# Shaping a minibinder against an Acidithiobacillus diguanylate cyclase/phosphodiesterase

The target is a diguanylate cyclase/phosphodiesterase from Acidithiobacillus, possibly just one domain of it. The site is a helical surface that mixes nonpolar and charged side chains. All structures here are computed, and every verdict on binding comes from a prediction rather than a measurement.

Target sequence: MIVIHNQRVKSFIGALHSSAPFPALVTEPDAENSCHLGLWLLGEGKLQYGGNAALYRQLQERHARLHALAREAKALYDAGDKKGALQKGMDLERENEKLMALLKQ

Starting binder, 88 residues: NSSIFYLSKEEILEFLSEMIKVSDKKTKKIIKWYREKVKKATSIEEVRKVFRFYLIFIKGEYEEAKNDLIKNGKIELLKKLEELLKRL

Here is the predicted structure of the unmutated complex.
């Protein structure tokens, strides 16, 4: 799960630099519930972390924020604001680091 | 097509540091982001990938970068940038 998720984050950042297509299930409406990490959080992740309600809520919140940042970055990219898109890409990577740190708890 | 591979990690870090010195606040933050990725890279392949991303970014900002370099008297750095972009 983590490897696939981090690969998609890397692919998204790469797409901000090139004309390559953005990865699927990142910016779409409701992508949080259909991406690989989202499905895991609703299944096995809930069993693993659901007994710690505060931690599980933080995981869900940071994961949702990750997708929100991706939507903002893609919107700026589509509007031709490459600097703005890359700044949101930096924020997205920082948010992913925080999410990964929570998963290691 | 891989001429940027002649640069070492240290040479790339120095190039990025020089570009930071002449860049505006927004661009400076972005170049610092690439420099941190280069510092943390564990292979030369990763360094070259990050530097290629930087070159793609700065190519899109070329006129601004050129003007900044000229204003700061960094003509040799401009020539090096142009050489790198030509081989991108």
């Amino acid at each position: 799960m983590i490897v696939i998720h981090n690969q998609r984050v890397k692919s998204f950042i790469g797409a901000l630099h090139s004309s390559a297509p953005f990865p699927a299930l990142v910016t779409e409406p409701d992508a949080e519930n259909s991406c690989h990490l989202g499905l895991w959080l609703l299944g096995e992740g809930k069993l693993q972390y659901g007994g710690n309600a505060a931690l599980y809520r933080q995981l869900q919140e940071r994961h949702a924020r990750l997708h929100a940042l991706a939507r903002e970055a893609k919107a700026l990219y589509d509007a031709g604001d490459k600097k703005g898109a890359l700044q949101k890409g930096m924020d997205l990577e920082r948010e992913n680091e925080k999410l990964m740190a929570l998963l290691k708890q | 097509n891989s001429s940027i591979f002649y640069l070492s990690k240290e040479e790339i870090l120095e190039f990025l540091s020089e570009m930071i010195k002449v860049s505006d606040k927004k661009t400076k933050k972005i170049i610092k982001w690439y420099r941190e990725k280069v510092k943390k890279a564990t292979s030369i392949e990763e360094v070259r990938k990050v530097f290629r991303f930087y070159l793609i970014f700065i190519k899109g900002e070329y006129e601004e970068a050129k003007n900044d370099l000229i204003k700061n008297g960094k003509i040799e750095l401009l020539k090096k940038l142009e050489e790198l972009l030509k081989r991108l």

The binder presents its second and third helices to the target's I13, G14 and H17 and to a stretch running from K83 to E93. Each round makes substitutions in the best design so far and is compared with it.

## The aromatic center and its charged rim

Round 1 makes W33->Y and F53->A. The binder's W33 lies against target I13, H17, L86, G89, M90 and E93, hydrogen bonding to the last, while F53 covers G14 and H17. Predicted affinity falls sharply, and the variant has no reliable placement. Shrinking both rings together probably leaves the center underfilled.

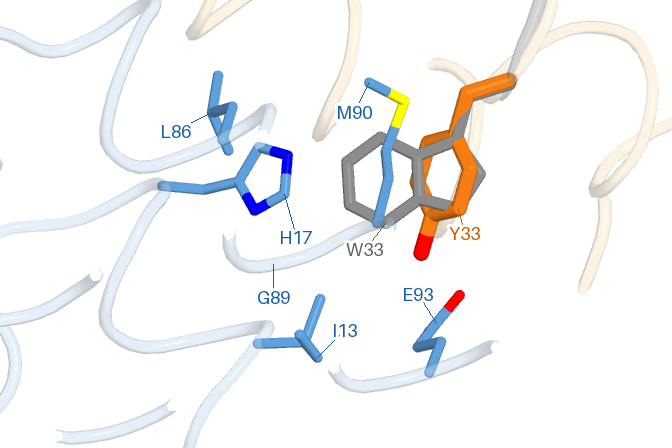
W33->Y near target H17, M90 and E93, overlaid on the earlier pose, with the old side chain gray, the new one orange and target residues blue. These views use one predicted model apiece and draw its polar contacts as dashes; a bond that most other predictions lack is treated as absent in the text.

Round 2 combines D24->E, F53->Y and F57->Y. The binder's loop residue D24 pairs with target K83, F53 meets G14 and H17, and F57 rests on L86. The variant scores far below the start, with its docking unresolved. The added hydroxyls may be costly to bury, though the longer acid could also matter.

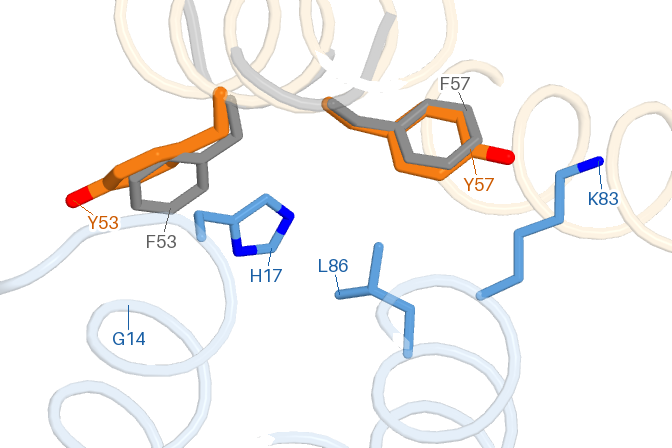
F53->Y and F57->Y overlaid on the earlier pose, with target G14, H17, K83 and L86.

In round 3 the substitutions are I30->F, K37->H and F57->V. Binder I30 sits against target K83, L86 and Q87, K37 forms a salt bridge with E93, and F57 touches L86. Together they are predicted to weaken binding greatly, and no dependable complex emerges. Histidine, shorter and mostly neutral, is probably a poor partner for E93, and the packing around L86 may suffer too.

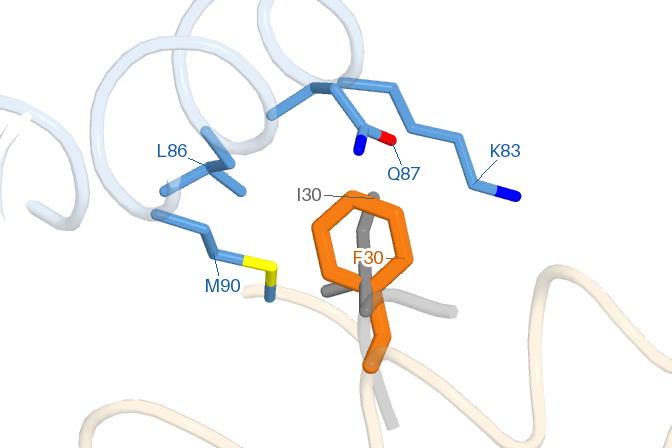
I30->F beside target K83, L86, Q87 and M90.

Round 4 brings K37->V, F53->K and E61->D. Binder K37 and E61 pair with target E93 and K83 respectively, and F53 lies over G14 and H17. Predicted affinity drops steeply, leaving the pose uncertain. Valine cannot make a salt bridge, and lysine seems ill suited to the flat surface a glycine exposes.

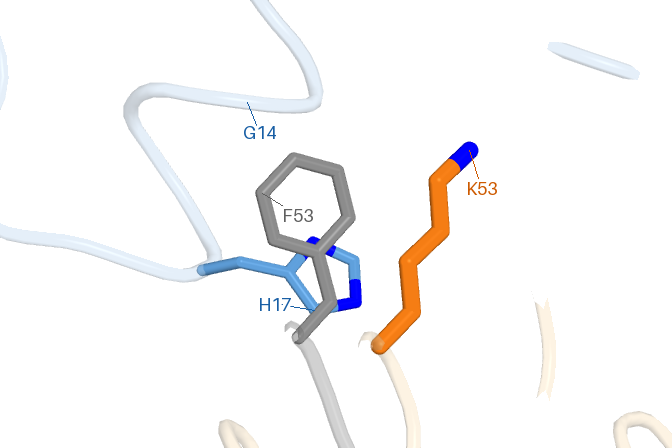
F53->K next to target G14 and H17.

Round 5 tries K26->D, Y34->F and I56->L. Binder K26 leans on target K83, Y34 both packs against and hydrogen bonds to H17, and I56 only grazes H17. This design scores far below the start and cannot be placed with confidence. Phenylalanine lacks tyrosine's hydroxyl, so losing that hydrogen bond is one plausible cause.

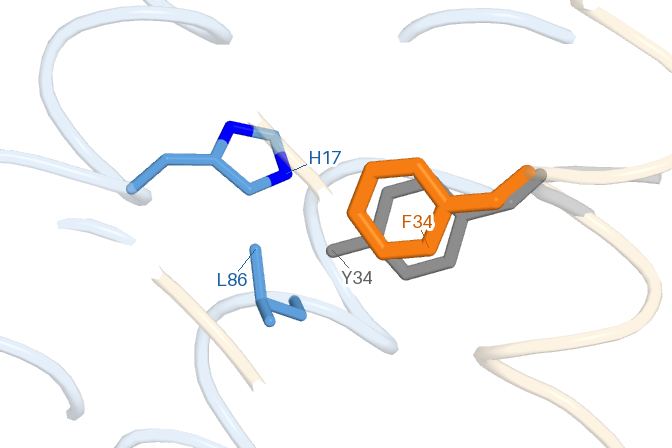
Y34->F with target H17 and L86.

Round 6 makes E61->L and E64->Q, replacing binder glutamates that both form salt bridges with target K83. Binding is predicted to weaken substantially, and the model settles on no firm arrangement. Removing both charges from the third helix may leave that lysine poorly compensated.

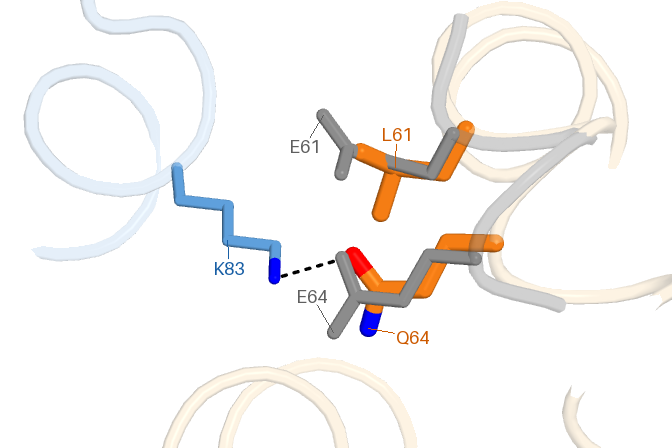
E61->L and E64->Q around target K83.

## The rings around target H17

Round 7 applies W33->M, Y34->H and F53->Q, changing the binder aromatics that surround target H17. Predicted affinity falls, though less drastically than in earlier rounds, and the pose is again doubtful. Flexible or more polar side chains probably enclose the histidine less well.

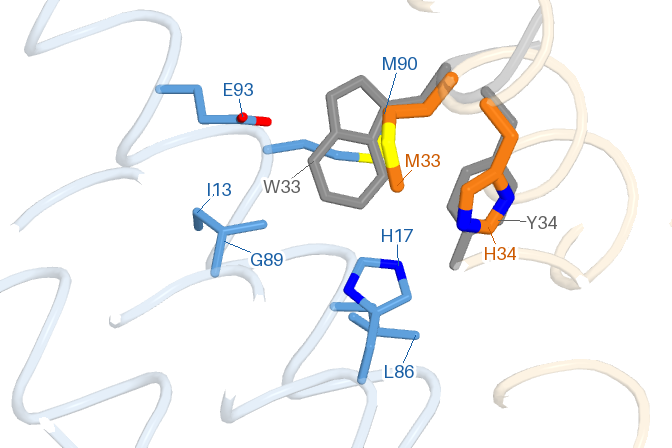
W33->M and Y34->H near target I13, H17, M90 and E93.

Round 8 tests W33->F, Y34->N and F57->L. Binder W33 and Y34 hydrogen bond to target E93 and H17, and F57 contacts L86. The result scores far below the start, without a trustworthy model of the contacts. Every replacement is smaller, and phenylalanine offers E93 no donor, so both packing and polar pairing may be lost.

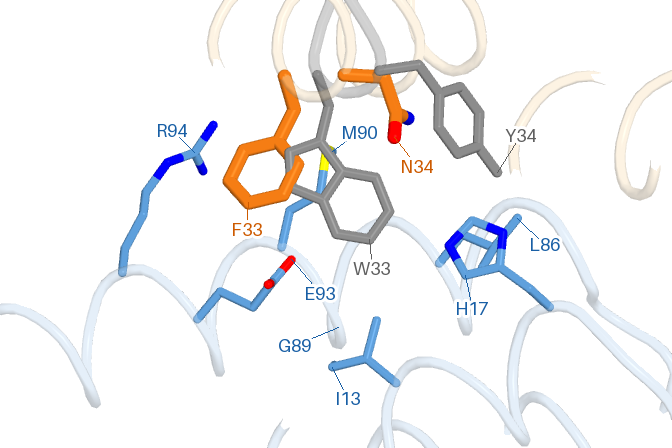
W33->F and Y34->N facing target H17, L86, M90 and E93.

## Position 61 and the flank along target K83

Round 9 pairs E61->F with D68->N. Binder E61 lies along target K83 and pairs with its charge, whereas D68 has no consistent target contact. Predicted affinity rises, and both substitutions enter the best design so far. F61 packs against K82 as well as K83, while N68 still makes no lasting contact. The ring probably exploits the lysines' hydrocarbon stems while E64 continues to balance the charge of K83, although an indirect contribution from N68 is possible.

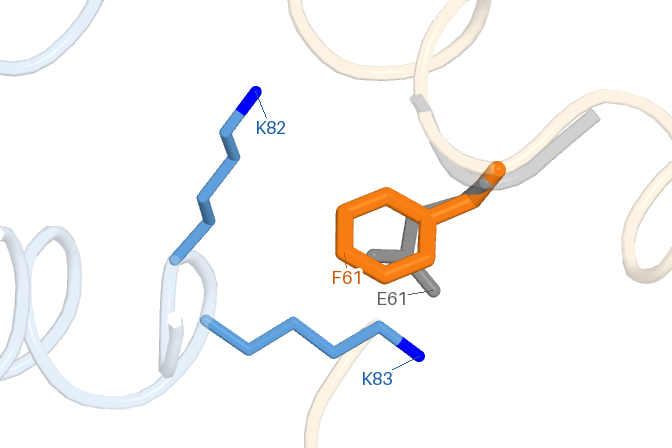
E61->F alongside target K82 and K83.

Round 10 makes I56->N and F61->E. Binder I56 brushes target H17, and F61 spans K82 and K83. The pair is predicted to weaken binding. E61 recovers its salt bridge with K83 but gives up the packing on K82, and N56 remains marginal. This suggests that a ring is worth more here than a charge, though the change at 56 prevents a clean comparison.

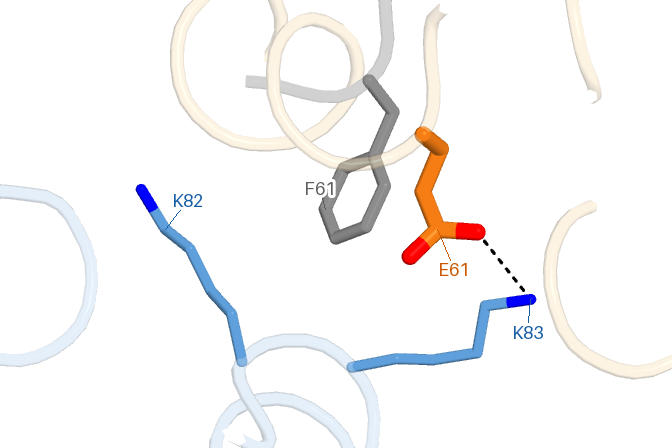
F61->E beside target K82 and K83.

Round 11 introduces K26->R, K29->R and Y34->F. Binder K26 now rests against target K83 and Q87, K29 skims Q87 and M90, and Y34 bonds to H17. The variant scores far below the round 9 design, with no convincing bound position. As in round 5, the missing hydroxyl at 34 is a suspect, but the arginines' effects cannot be separated from it.

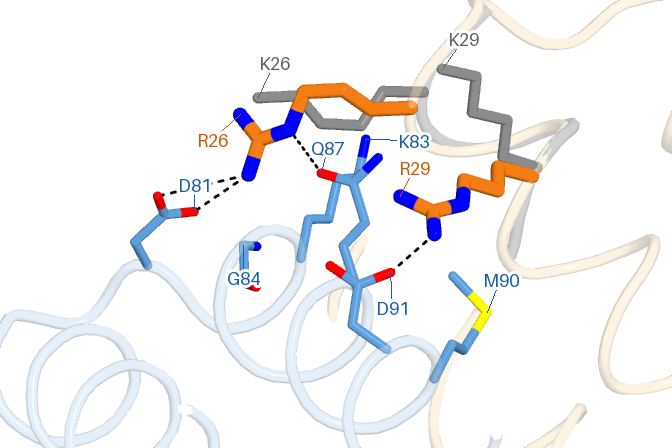
K26->R and K29->R near target D81, K83, Q87 and M90.

Round 12 uses K29->L and Y34->V, at the binder's light contact with target Q87 and M90 and its closer one with H17. Predicted affinity falls a long way, and the binding mode is unclear. Valine supplies neither ring nor hydroxyl and is less at home in a helix, making it the likelier cause.

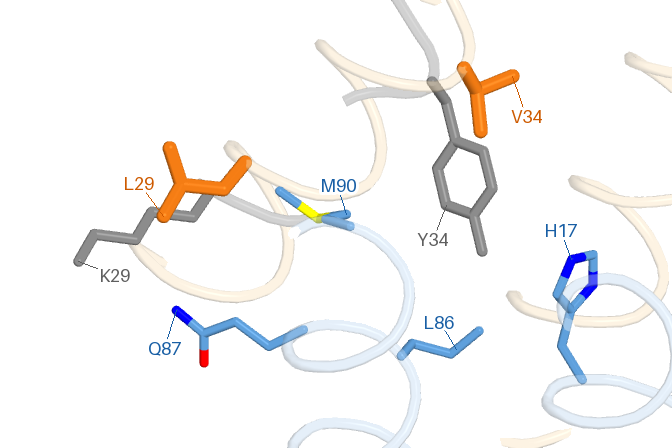
K29->L and Y34->V with target H17, L86, Q87 and M90.

Round 13 couples I30->V with E64->Y. Binder I30 fits against target K83, L86 and Q87, and E64 pairs with K83. A large loss of binding is predicted, and the geometry is unreliable. With 61 already a phenylalanine, this strips the remaining third-helix salt bridge from K83, while valine may loosen the nearby packing.

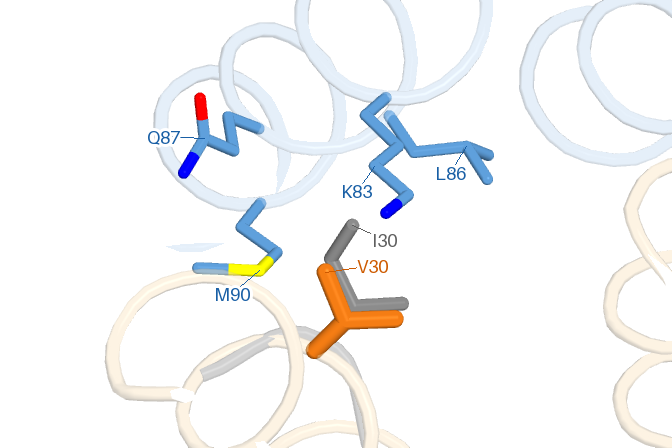
I30->V overlaid on the earlier pose, with target K83, L86, Q87 and M90.

## The second helix and its neighbors

Round 14 combines W33->F, Y34->H and F61->L. Binder W33 reaches from target I13 to E93, Y34 engages H17, and F61 covers K82 and K83. The design scores far below the best so far and lacks a credible pose. Smaller side chains at both center and rim probably sacrifice too much contact.

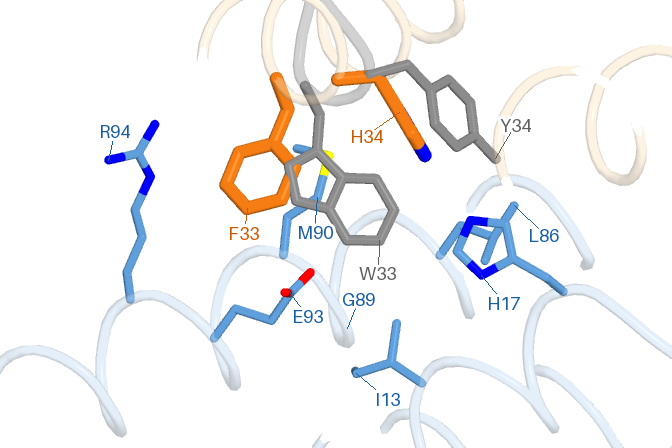
W33->F and Y34->H near target I13, H17, L86 and E93.

Round 15 makes D24->S and F61->I. Binder D24 by now only just reaches target K83, while F61 lies across K82 and K83. Predicted affinity drops heavily, and the binder's placement is in doubt. Since D24 makes so little contact, the branched isoleucine may be failing to cover the lysines, suggesting that hydrophobicity alone is insufficient.

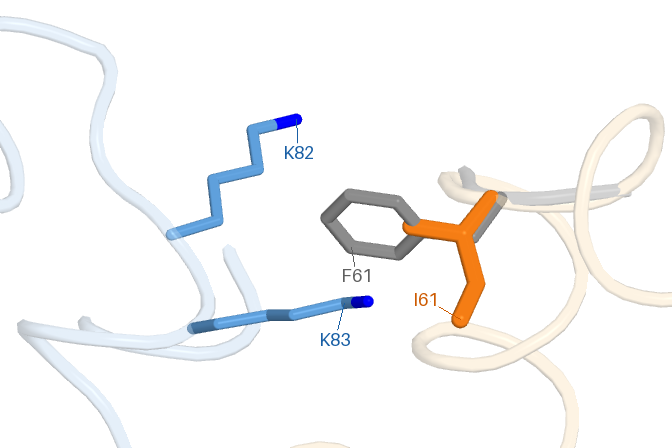
F61->I overlaid on the earlier pose, with target K82 and K83.

Round 16 tries D24->A, T27->S and W33->Q. Binder D24 is at the fringe of target K83, T27 hydrogen bonds to that lysine, and W33 fills the space between H17 and M90. These are predicted to weaken binding severely, with no well-defined complex. Serine keeps a hydroxyl, so losing the central ring seems the larger disruption.

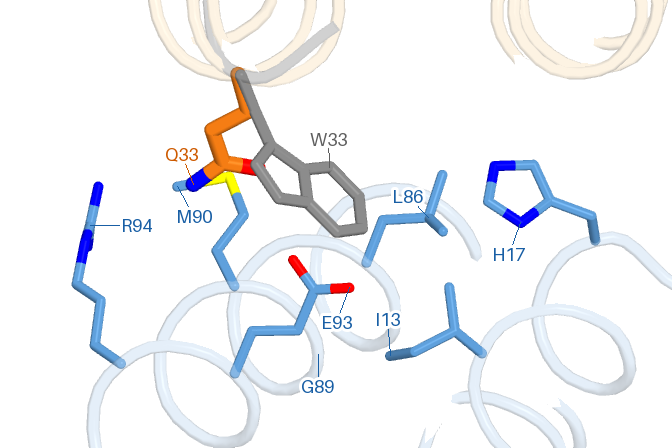
W33->Q facing target I13, H17, M90 and E93.

Round 17 brings together K26->R, W33->Y and F53->W. Binder K26 touches target K83 and Q87, W33 occupies the center and bonds to E93, and F53 covers G14 and H17. Predicted affinity rises sharply, and all three are carried forward.

R26 stays against K83 while forming a salt bridge with target D81 and a hydrogen bond to Q87. Y33 keeps H17, M90 and the bond to E93 but relinquishes I13, L86 and G89, and W53 extends to I13. Binder I30 trades L86 and Q87 for M90, and I56 settles against S18. The larger ring at 53 plausibly compensates for the smaller one at 33, which would explain why Y33 fared poorly alongside alanine in round 1. R26 also appeared in round 11's weaker-scoring design, so the credit belongs to the combination.

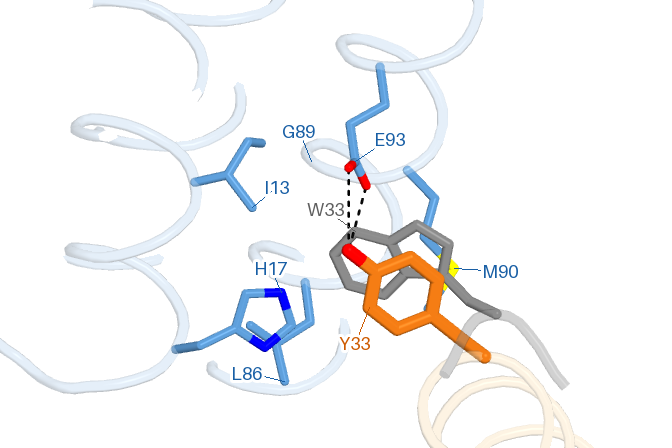
W33->Y among target I13, H17, L86, G89, M90 and E93.

Round 18 makes T27->I and E64->D, where binder T27 hydrogen bonds to target K83 and E64 pairs with its charge. The variant scores far below the round 17 design, and its interface cannot be trusted. Isoleucine has no hydroxyl, and aspartate may be too short to reach the lysine.

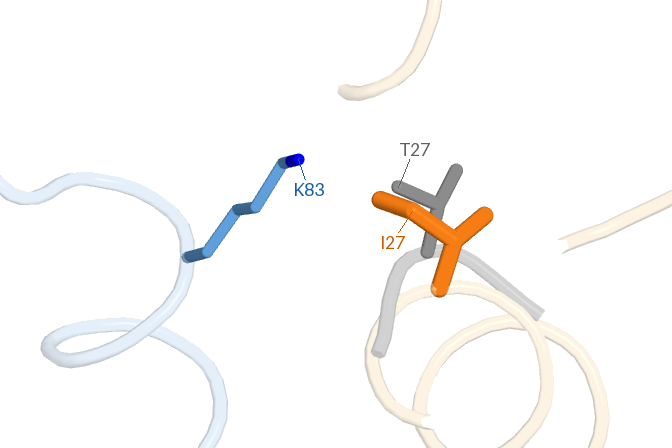
T27->I next to target K83.

## What the target wants

The best design overall comes from round 17, carrying K26->R, W33->Y, F53->W, E61->F and D68->N. It scores far above the start, with a confidently predicted interface.

Final binder: NSSIFYLSKEEILEFLSEMIKVSDKRTKKIIKYYREKVKKATSIEEVRKVFRWYLIFIKGFYEEAKNNLIKNGKIELLKKLEELLKRL

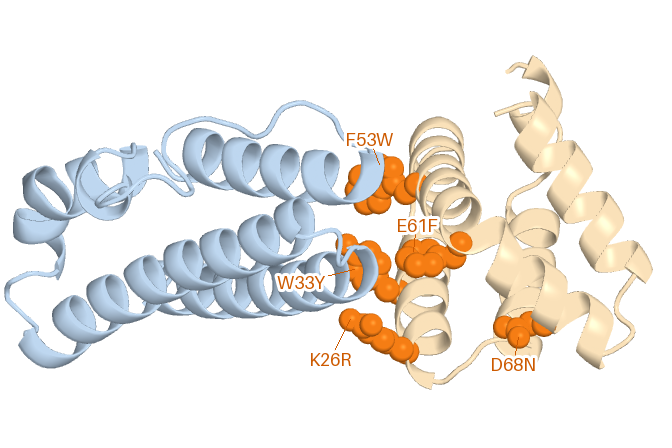
The final complex, target pale blue and binder pale orange, with side chains that differ from the start as orange spheres.

The predictions favor an aromatic enclosure for target H17: binder W53 reaching over G14 to I13, Y33 covering M90 and bonding to E93, and Y34 bonding to H17 itself. Every variant that replaced Y34 scored lower, though always with other substitutions present.

Around target K83, they favor nonpolar packing along the stem from binder I30, F57 and F61, with T27 and E64 as polar partners. F57 also covers L86, and F61 reaches K82. At the edges, long basic side chains suit the target's acids, with binder R26 meeting D81 and K37 meeting E93.

The predictions argue against shrinking several central rings together, putting small or flexible polar residues at 53, using aliphatic residues at 61, or shortening or neutralizing the glutamate at 64. Because no substitution was tested alone, these preferences are best read as belonging to groups of neighboring residues.